# Substitutions in a minibinder against glutaredoxin-1

The target is glutaredoxin-1 from Gnathostomata: MAQQFVESRISFDKVVLFIKPTCPFCISAQKVLNKYQFKAGRLQIHDITSHPEASSVQDYLQQKTGARTVPRVFIGEKCIGGGSDVEQLERSGKLKDMLHNIAAI

The starting minibinder is: GINVAGFEVRLRLSKKFSHIVTIKVRRDGEWYLADYDKDDPGELNWAGDATPRMFKPYERAILAAVKEFIRAQ

The two are predicted to dock like this:
């Protein structure tokens, strides 16, 4: 089920992305995050196209977060937005602080 | 760029993935980004979470411009 797919992957101490592999914003968000040295298992990337009902996963993410666009980016249990939101947090220096706050780096 | 519904719009094919169109829309001095997948048609994938609401009344017009861009390639 789409809800279980999403909820079982989100955790208070992880950064979790739901992506499509050919999405430029997904690639860019991963590139930003890969600048950091994450503790083992604390950065997780989930390709929603591997799920048999990818559209249902996007529908659930829209219900949960207010958007069905990819990437869907969670820092801990909070959705921080999509690709441009990650880039904005990086440019402002806030991304590093958020990663430290959940002890992911 | 082209004019769509009063906004400057820039379109190009992705260098990495030929089925992906990248879209930049200028509004109030700011650029807003989206992509469109020719192989999974139906909607724009906006980069920021607030952006779809900002462009909802114009999304059909922007999408039509994207489809025309694809046809002209």
């Amino acid at each position: 089920m789409a809800q279980q797919f999403v909820e079982s992957r989100i955790s208070f101490d992880k950064v979790v992305l739901f992506i499509k592999p050919t999405c430029p914003f997904c690639i860019s968000a991963q590139k930003v995050l890969n600048k950091y040295q994450f503790k083992a298992g604390r950065l997780q990337i989930h390709d929603i196209t591997s799920h048999p009902e990818a559209s249902s996963v996007q529908d659930y993410l829209q219900q949960k977060t207010g958007a069905r666009t990819v990437p869907r980016v969670f820092i801990g249990e909070k959705c921080i937005g999509g690709g441009s939101d990650v880039e904005q947090l990086e440019r402002s220096g806030k991304l590093k602080d958020m990663l430290h706050n959940i002890a992911a780096i | 760029g082209i004019n769509v519904a009063g906004f400057e719009v820039r379109l190009r094919l992705s260098k990495k993935f030929s089925h992906i169109v990248t879209i930049k829309v200028r509004r109030d001095g700011e650029w807003y980004l989206a992509d469109y997948d020719k192989d999974d048609p139906g909607e724009l994938n906006w980069a920021g979470d607030a952006t779809p609401r900002m462009f909802k009344p114009y999304e059909r017009a922007i999408l039509a411009a994207v489809k025309e861009f694809i046809r002209a390639q």

All structures and binding outcomes here come from computation, not experiment.

## 1. Candidate p.Gly48Asn

Binder Gly48, in a loop, hydrogen-bonds through its backbone to target Ser84. With asparagine here, the candidate is predicted to bind far more tightly than the starting design and becomes the parent, the design on which further substitutions are made.

Asn48 trades the Ser84 bond for one to target Asp85. Binder His19 gains a hydrogen bond to the backbone of target Thr22, while binder Phe17 shifts from Thr22 to target Pro24. The new polar contacts may explain the gain.

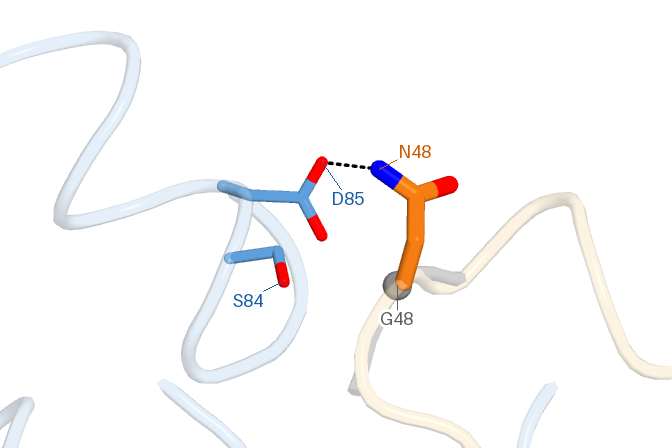
Substitution p.Gly48Asn, with the old residue gray, the new one orange, and target Ser84 and Asp85 blue. Here and below, any dashes link polar atoms that lie close in one sampled model; the description keeps to bonds found in a majority of the models.

## 2. Candidate p.Phe17Val/p.Asp35Val/p.Trp46Met

In the parent, loop residue Phe17 rests against target Pro24 and Ile27. On the binder's strands, Asp35 contacts target Phe25, and Trp46 grazes target Phe25 and Thr69. The modelled interaction gets much weaker, so the parent stays.

No reliable binding arrangement emerges. Removing two aromatic rings may cost packing, but the three effects cannot be separated.

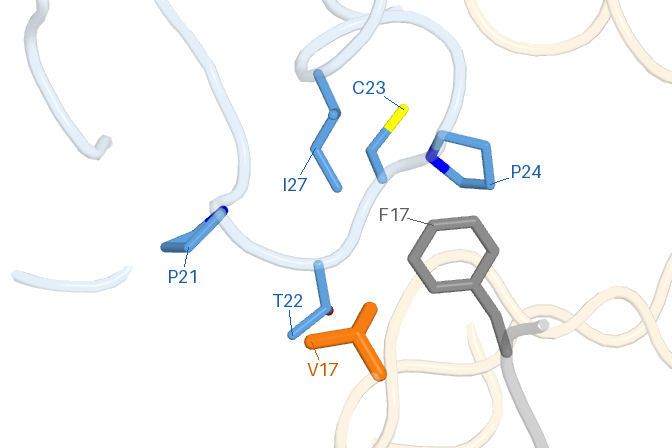
Substitution p.Phe17Val, overlaid on the parent's pose near target Thr22, Pro24 and Ile27.

## 3. Candidate p.Phe17Val/p.Leu33Val

Valine replaces both binder Phe17, which touches target Pro24 and Ile27, and strand residue Leu33, which lies against target Phe25. The pair is expected to reduce affinity sharply and is dropped.

The binder's placement becomes uncertain. Valine is still hydrophobic, but may be too short to reach this nonpolar patch from one or both positions.

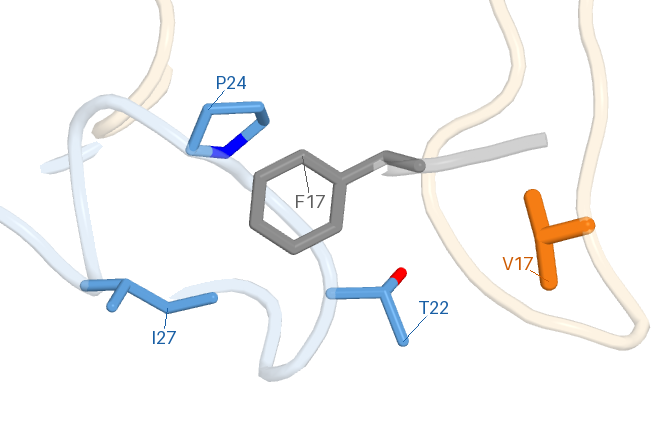
Substitution p.Phe17Val, superimposed on the parent's pose beside target Thr22, Pro24 and Ile27.

## 4. Candidate p.Ser14Asp/p.Asp35Ala/p.Asn48Gly

Binder Ser14 occupies a loop without steady target contact, Asp35 touches target Phe25, and Asn48 hydrogen-bonds to target Asp85. Together, the substitutions are expected to enhance affinity, and this candidate becomes the parent.

Binder Ala35 nestles against target Pro24 and Phe25, Asp14 brushes Pro24, and Gly48 recovers its bond to target Ser84. Binder Phe17 leaves target Pro24 and Ile27 for Thr22, and His19 loses its hydrogen bond. Alanine plausibly suits the nonpolar patch better than a carboxylate, which is costly to shield from water, although its contribution is not isolated.

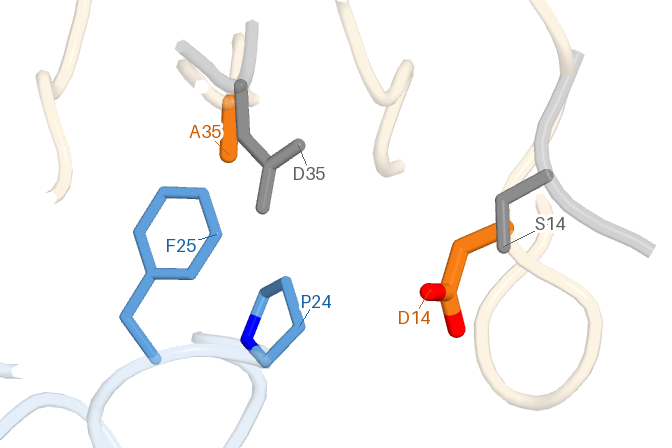
Substitutions p.Asp35Ala/p.Ser14Asp with target Pro24 and Phe25.

## 5. Candidate p.Leu33Lys/p.Ala35Tyr/p.Asp49Glu

Binder Leu33 and Ala35 cover target Phe25, with Ala35 also meeting Pro24. In the binder's helix, Asp49 forms a salt bridge with target Arg72 and contacts target Gly81, Gly82 and Asp85. This candidate is predicted to bind far more weakly and is set aside.

Its docking is unresolved. Tyrosine could crowd the space that alanine fills, or the longer glutamate could misalign the salt bridge.

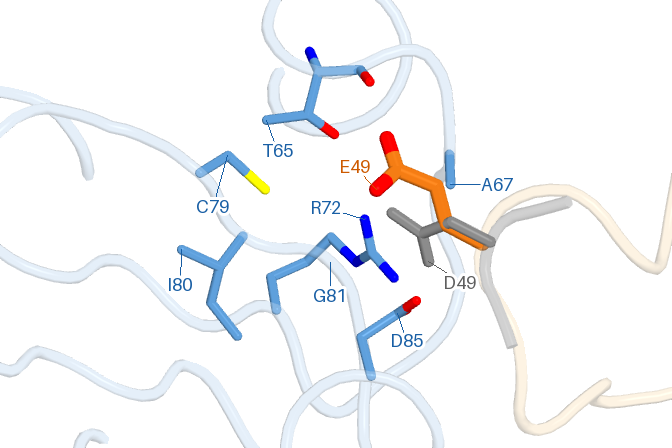
Substitution p.Asp49Glu near target Arg72, Gly81 and Asp85.

## 6. Candidate p.Lys16Glu

This substitution reverses the charge of binder Lys16, a loop residue with no lasting target contact. It is expected to hurt considerably, and lysine is retained.

Glu16 makes no steady contact either, so the contacts leave this result unexplained.

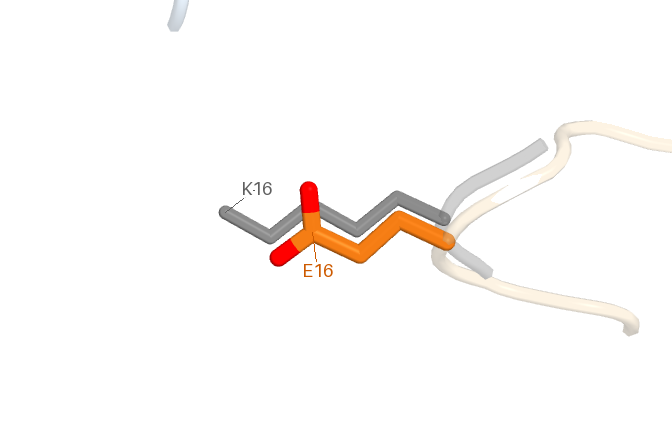
Substitution p.Lys16Glu, with no target residue near enough to draw.

## 7. Candidate p.His19Gln/p.Glu30Arg/p.Arg60Asp

Binder His19 leans on target Thr22 from a loop, whereas Glu30, on a strand, and Arg60, in the helix, lack steady target partners. The modelled interaction becomes much weaker, leaving the parent unchanged.

No dependable complex is predicted. Losing the histidine ring may matter, or the two charge reversals may disturb the binder itself.

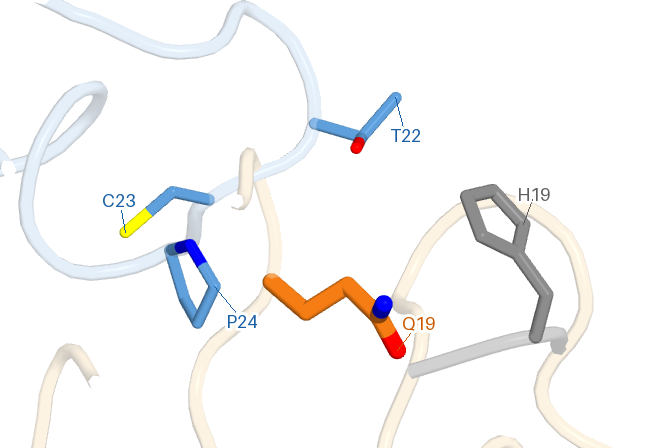
Substitution p.His19Gln, placed on the parent's pose by target Thr22, Cys23 and Pro24.

## 8. Candidate p.Leu33Ala/p.Asp37Glu/p.Asp49Glu

Binder Leu33 contacts target Phe25, Asp37 on the same strand skims target Thr22, and Asp49 pairs with target Arg72. Shortening the leucine and lengthening both acids is expected to reduce affinity greatly, so none is kept.

The binding geometry is uncertain. Glu49 is shared with candidate 5 and is therefore suspect, but lost packing against Phe25 is also plausible.

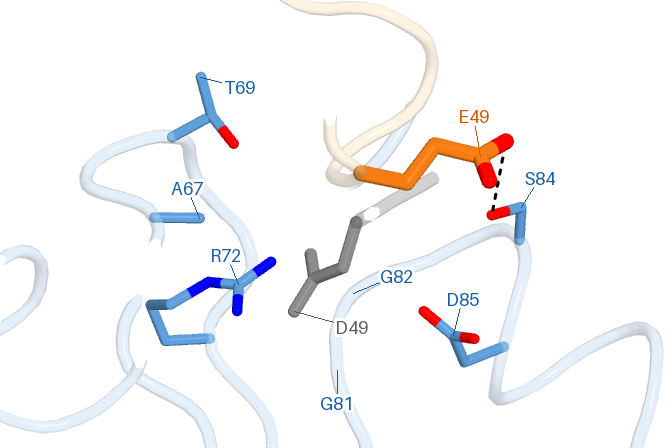
Substitution p.Asp49Glu among target Arg72, Gly81, Gly82 and Asp85.

## 9. Candidate p.Leu33Arg

Arginine alone replaces binder Leu33, the hydrophobic neighbour of target Phe25. The candidate is predicted to bind much more weakly, and the parent stands.

Arg33 still lies against Phe25 and adds a salt bridge to target Glu87. These apparently favorable contacts do not account for the loss, a reminder that a new ion pair need not bring a net gain.

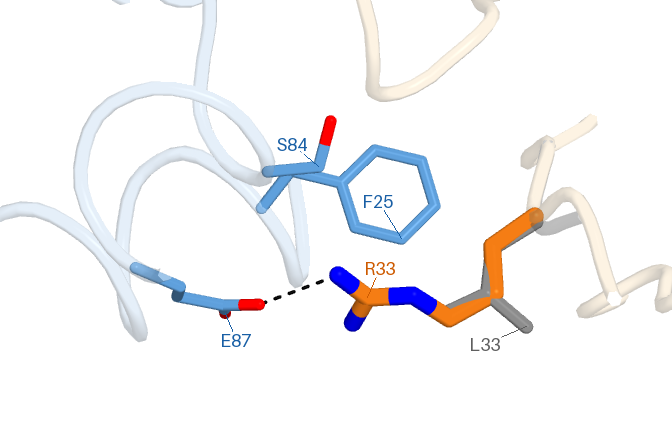
Substitution p.Leu33Arg with target Phe25, Ser84 and Glu87.

## 10. Candidate p.Leu33Arg/p.Pro52Glu

Arginine again replaces binder Leu33 beside target Phe25, while glutamate replaces Pro52, a helix residue without steady target contact. The modelled interaction gets stronger, making this candidate the parent.

Arg33 contacts target Phe25 and Glu87 as before, and Glu52 lightly touches target Ala67 and Thr69. Binder His19 gains a hydrogen bond to target Thr22, while Asp49 loses one to target Gly82. Only p.Pro52Glu distinguishes this candidate from candidate 9, so it makes the difference when Arg33 is present. Removing proline's backbone constraint may let the helix settle more favorably.

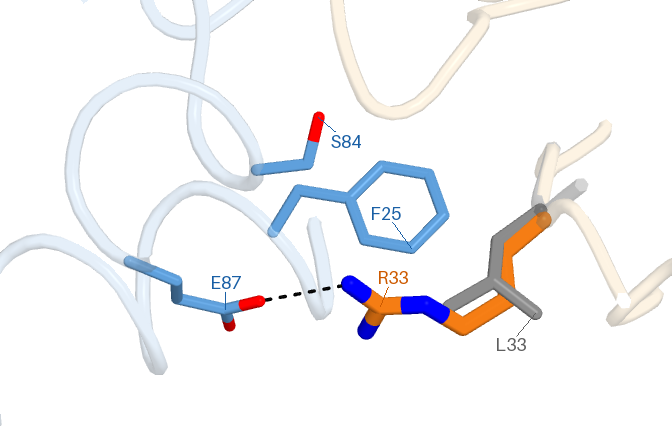
Substitution p.Leu33Arg beside target Phe25, Ser84 and Glu87.

## 11. Candidate p.Glu43Ile/p.Leu44Met/p.Ala47Leu

Binder loop residue Glu43 forms a salt bridge with target Arg68, and strand residue Leu44 grazes target Thr69. Binder Ala47, in the next loop, touches target Phe25 and hydrogen-bonds to the backbone of target Gly83 and Ser84. The substitutions are expected to hurt badly and are discarded.

The binder finds no well-defined position. Isoleucine cannot keep the salt bridge, and leucine at 47 may push the paired backbones apart.

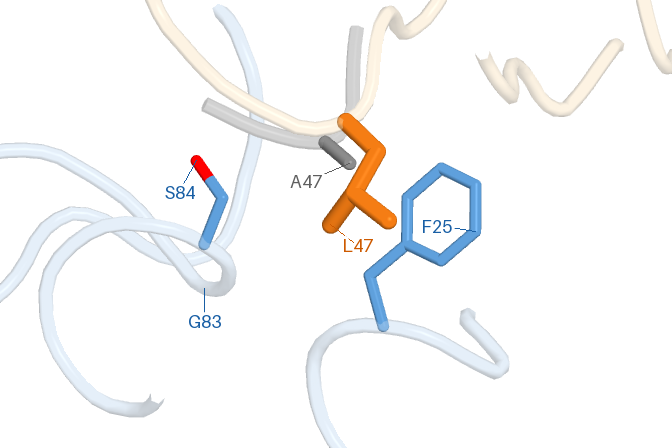
Substitution p.Ala47Leu near target Phe25, Gly83 and Ser84.

## 12. Candidate p.Ile20Leu/p.Asp40Ser/p.Ala47Leu

Binder Ile20, on a strand, brushes target Thr22 and Pro24. Loop residue Asp40 pairs with target Lys20, and Ala47 sits against target Phe25, Gly83 and Ser84. Far weaker binding is predicted, and the parent is retained.

Again, no trustworthy arrangement appears. The recurrence of Leu47 suggests crowding, but both candidates carrying it also remove a salt bridge.

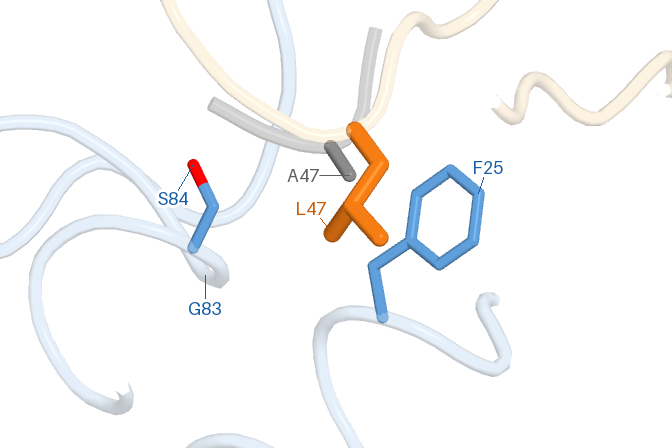
Substitution p.Ala47Leu alongside target Phe25, Gly83 and Ser84.

## 13. Candidate p.Asn45Ala

From a binder strand, Asn45 lies against target Thr69 and Val70 and hydrogen-bonds to the Val70 backbone. Trimming it to alanine is expected to reduce affinity severely, so asparagine stays.

Ala45 touches target Phe25 instead. Binder His19 loses its hydrogen bond to target Thr22, and Ala47 and Gly48 each lose one to target Ser84. New contacts from binder Phe17, Asp37 and Trp46 do not compensate. The amide probably holds this strand in register with the target.

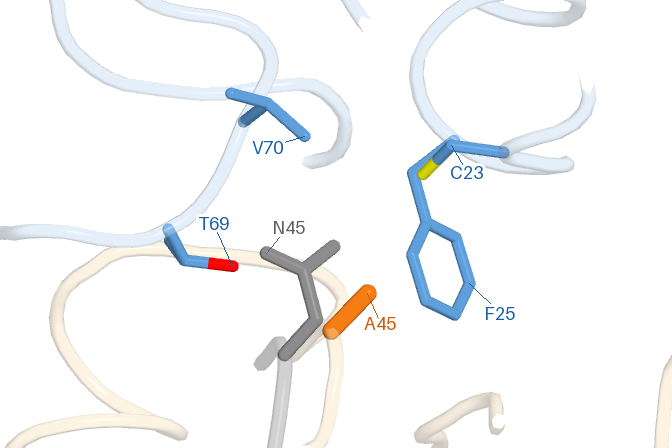
Substitution p.Asn45Ala with target Phe25, Thr69 and Val70.

## 14. Candidate p.Phe17Val

Binder Phe17, now resting on target Thr22, changes to valine on its own. This candidate is predicted to bind more weakly and is not carried forward.

Val17 still reaches Thr22, but binder His19 loses its hydrogen bond to that residue. The larger ring may help position the loop.

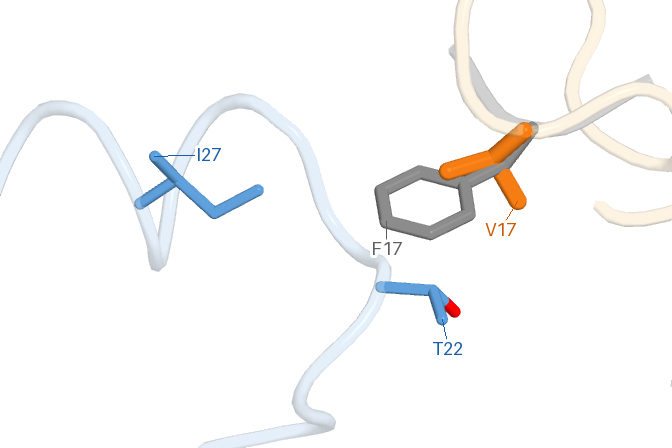
Substitution p.Phe17Val next to target Thr22 and Ile27.

## 15. Candidate p.Asn45Trp

Tryptophan replaces binder Asn45, which contacts target Thr69 and bonds to the Val70 backbone. The modelled interaction gets far weaker, and the parent remains.

Trp45 spreads across target Lys20, Cys23, Pro24, Phe25 and Val70, and binder Glu43, Trp46 and Asp49 gain contacts. However, the Val70 hydrogen bond disappears, and binder His19 leaves target Thr22. Since both smaller and larger replacements lose the Val70 bond, precise polar pairing probably matters more here than surface coverage.

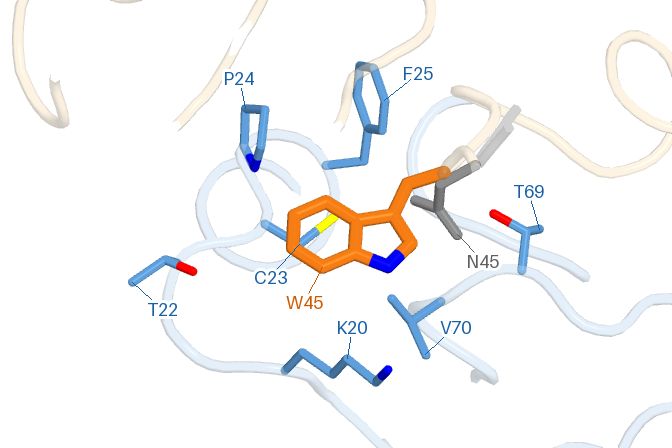
Substitution p.Asn45Trp among target Lys20, Cys23, Pro24, Phe25 and Val70.

## 16. Candidate p.Arg33Lys

Lysine preserves the positive charge of binder Arg33, which touches target Phe25 and pairs with target Glu87. Predicted affinity is essentially unchanged, and the parent keeps arginine.

Lys33 maintains the Phe25 contact without the salt bridge, suggesting that this ion pair contributes little.

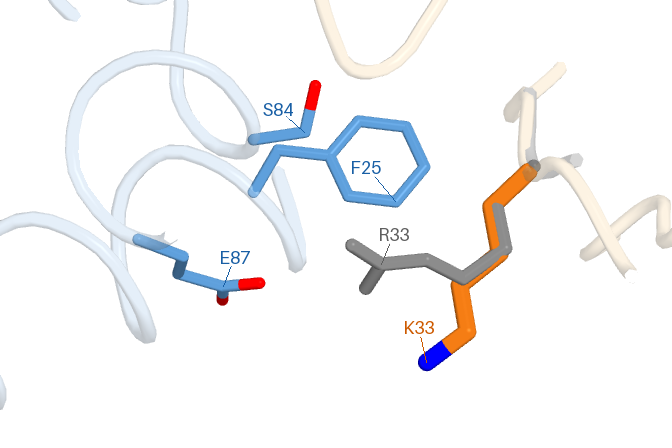
Substitution p.Arg33Lys near target Phe25, Ser84 and Glu87.

## 17. Candidate p.His19Ser/p.Leu44Gln/p.Asp49Gln

Binder His19 touches and hydrogen-bonds to target Thr22, Leu44 skims target Thr69, and Asp49 pairs with target Arg72. The combination is expected to reduce affinity greatly and is not adopted.

The complex cannot be modelled with confidence. Neutral glutamine at 49 cannot form the salt bridge, and serine may fall short of Thr22, but neither effect is isolated.

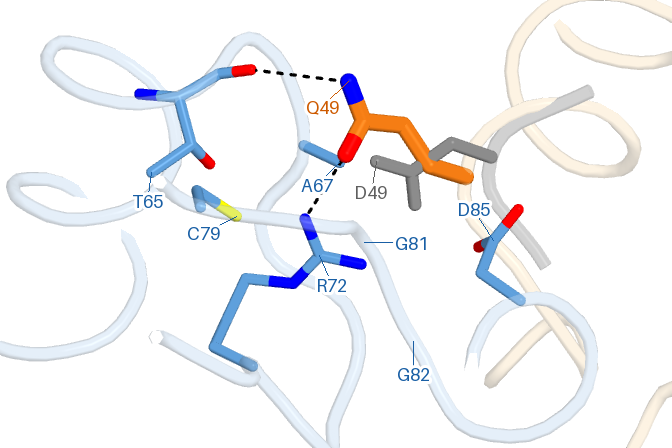
Substitution p.Asp49Gln beside target Arg72, Gly81 and Asp85.

## What the target wants from a binder

Candidate 10 is the best overall, with a confidently modelled interface and far tighter predicted binding than the starting design. It carries p.Ser14Asp/p.Leu33Arg/p.Asp35Ala/p.Pro52Glu.

Its sequence is: GINVAGFEVRLRLDKKFSHIVTIKVRRDGEWYRAAYDKDDPGELNWAGDATERMFKPYERAILAAVKEFIRAQ

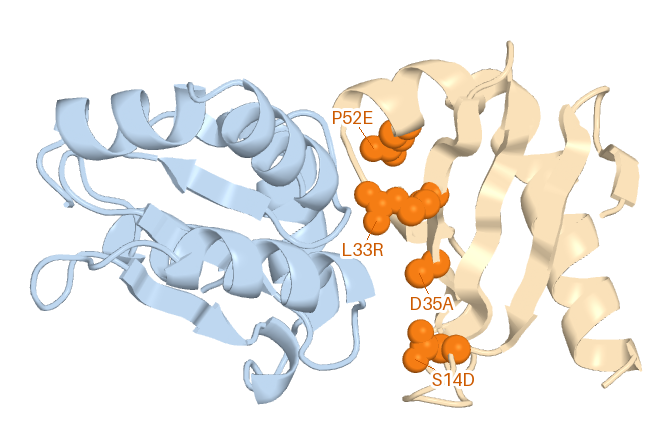
The final complex, with the target pale blue, the binder pale orange and side chains that differ from the start as orange spheres.

The predictions favor a binder that hydrogen-bonds to the target's backbone. Binder Asn45, paired with target Val70, has the clearest support. Small residues at binder 47 and 48 fit against target Gly83 and Ser84, although asparagine at 48 is favorable in the starting background.

Around target Thr22, Pro24 and Phe25, the favored binder presents the rings of Phe17 and His19, a small nonpolar Ala35, and a long side chain at 33, where arginine and lysine serve similarly alongside Glu52. Binder Asp40, Glu43 and Asp49 complement target Lys20, Arg68 and Arg72, respectively, though support for these acids comes only from combined substitutions.

The predictions argue against alanine or tryptophan at binder position 45, valine at 17, glutamate at 16, and arginine at 33 while Pro52 remains. More tentatively, they discourage bulk at 35 or 47 and changes to the length or charge of Asp49.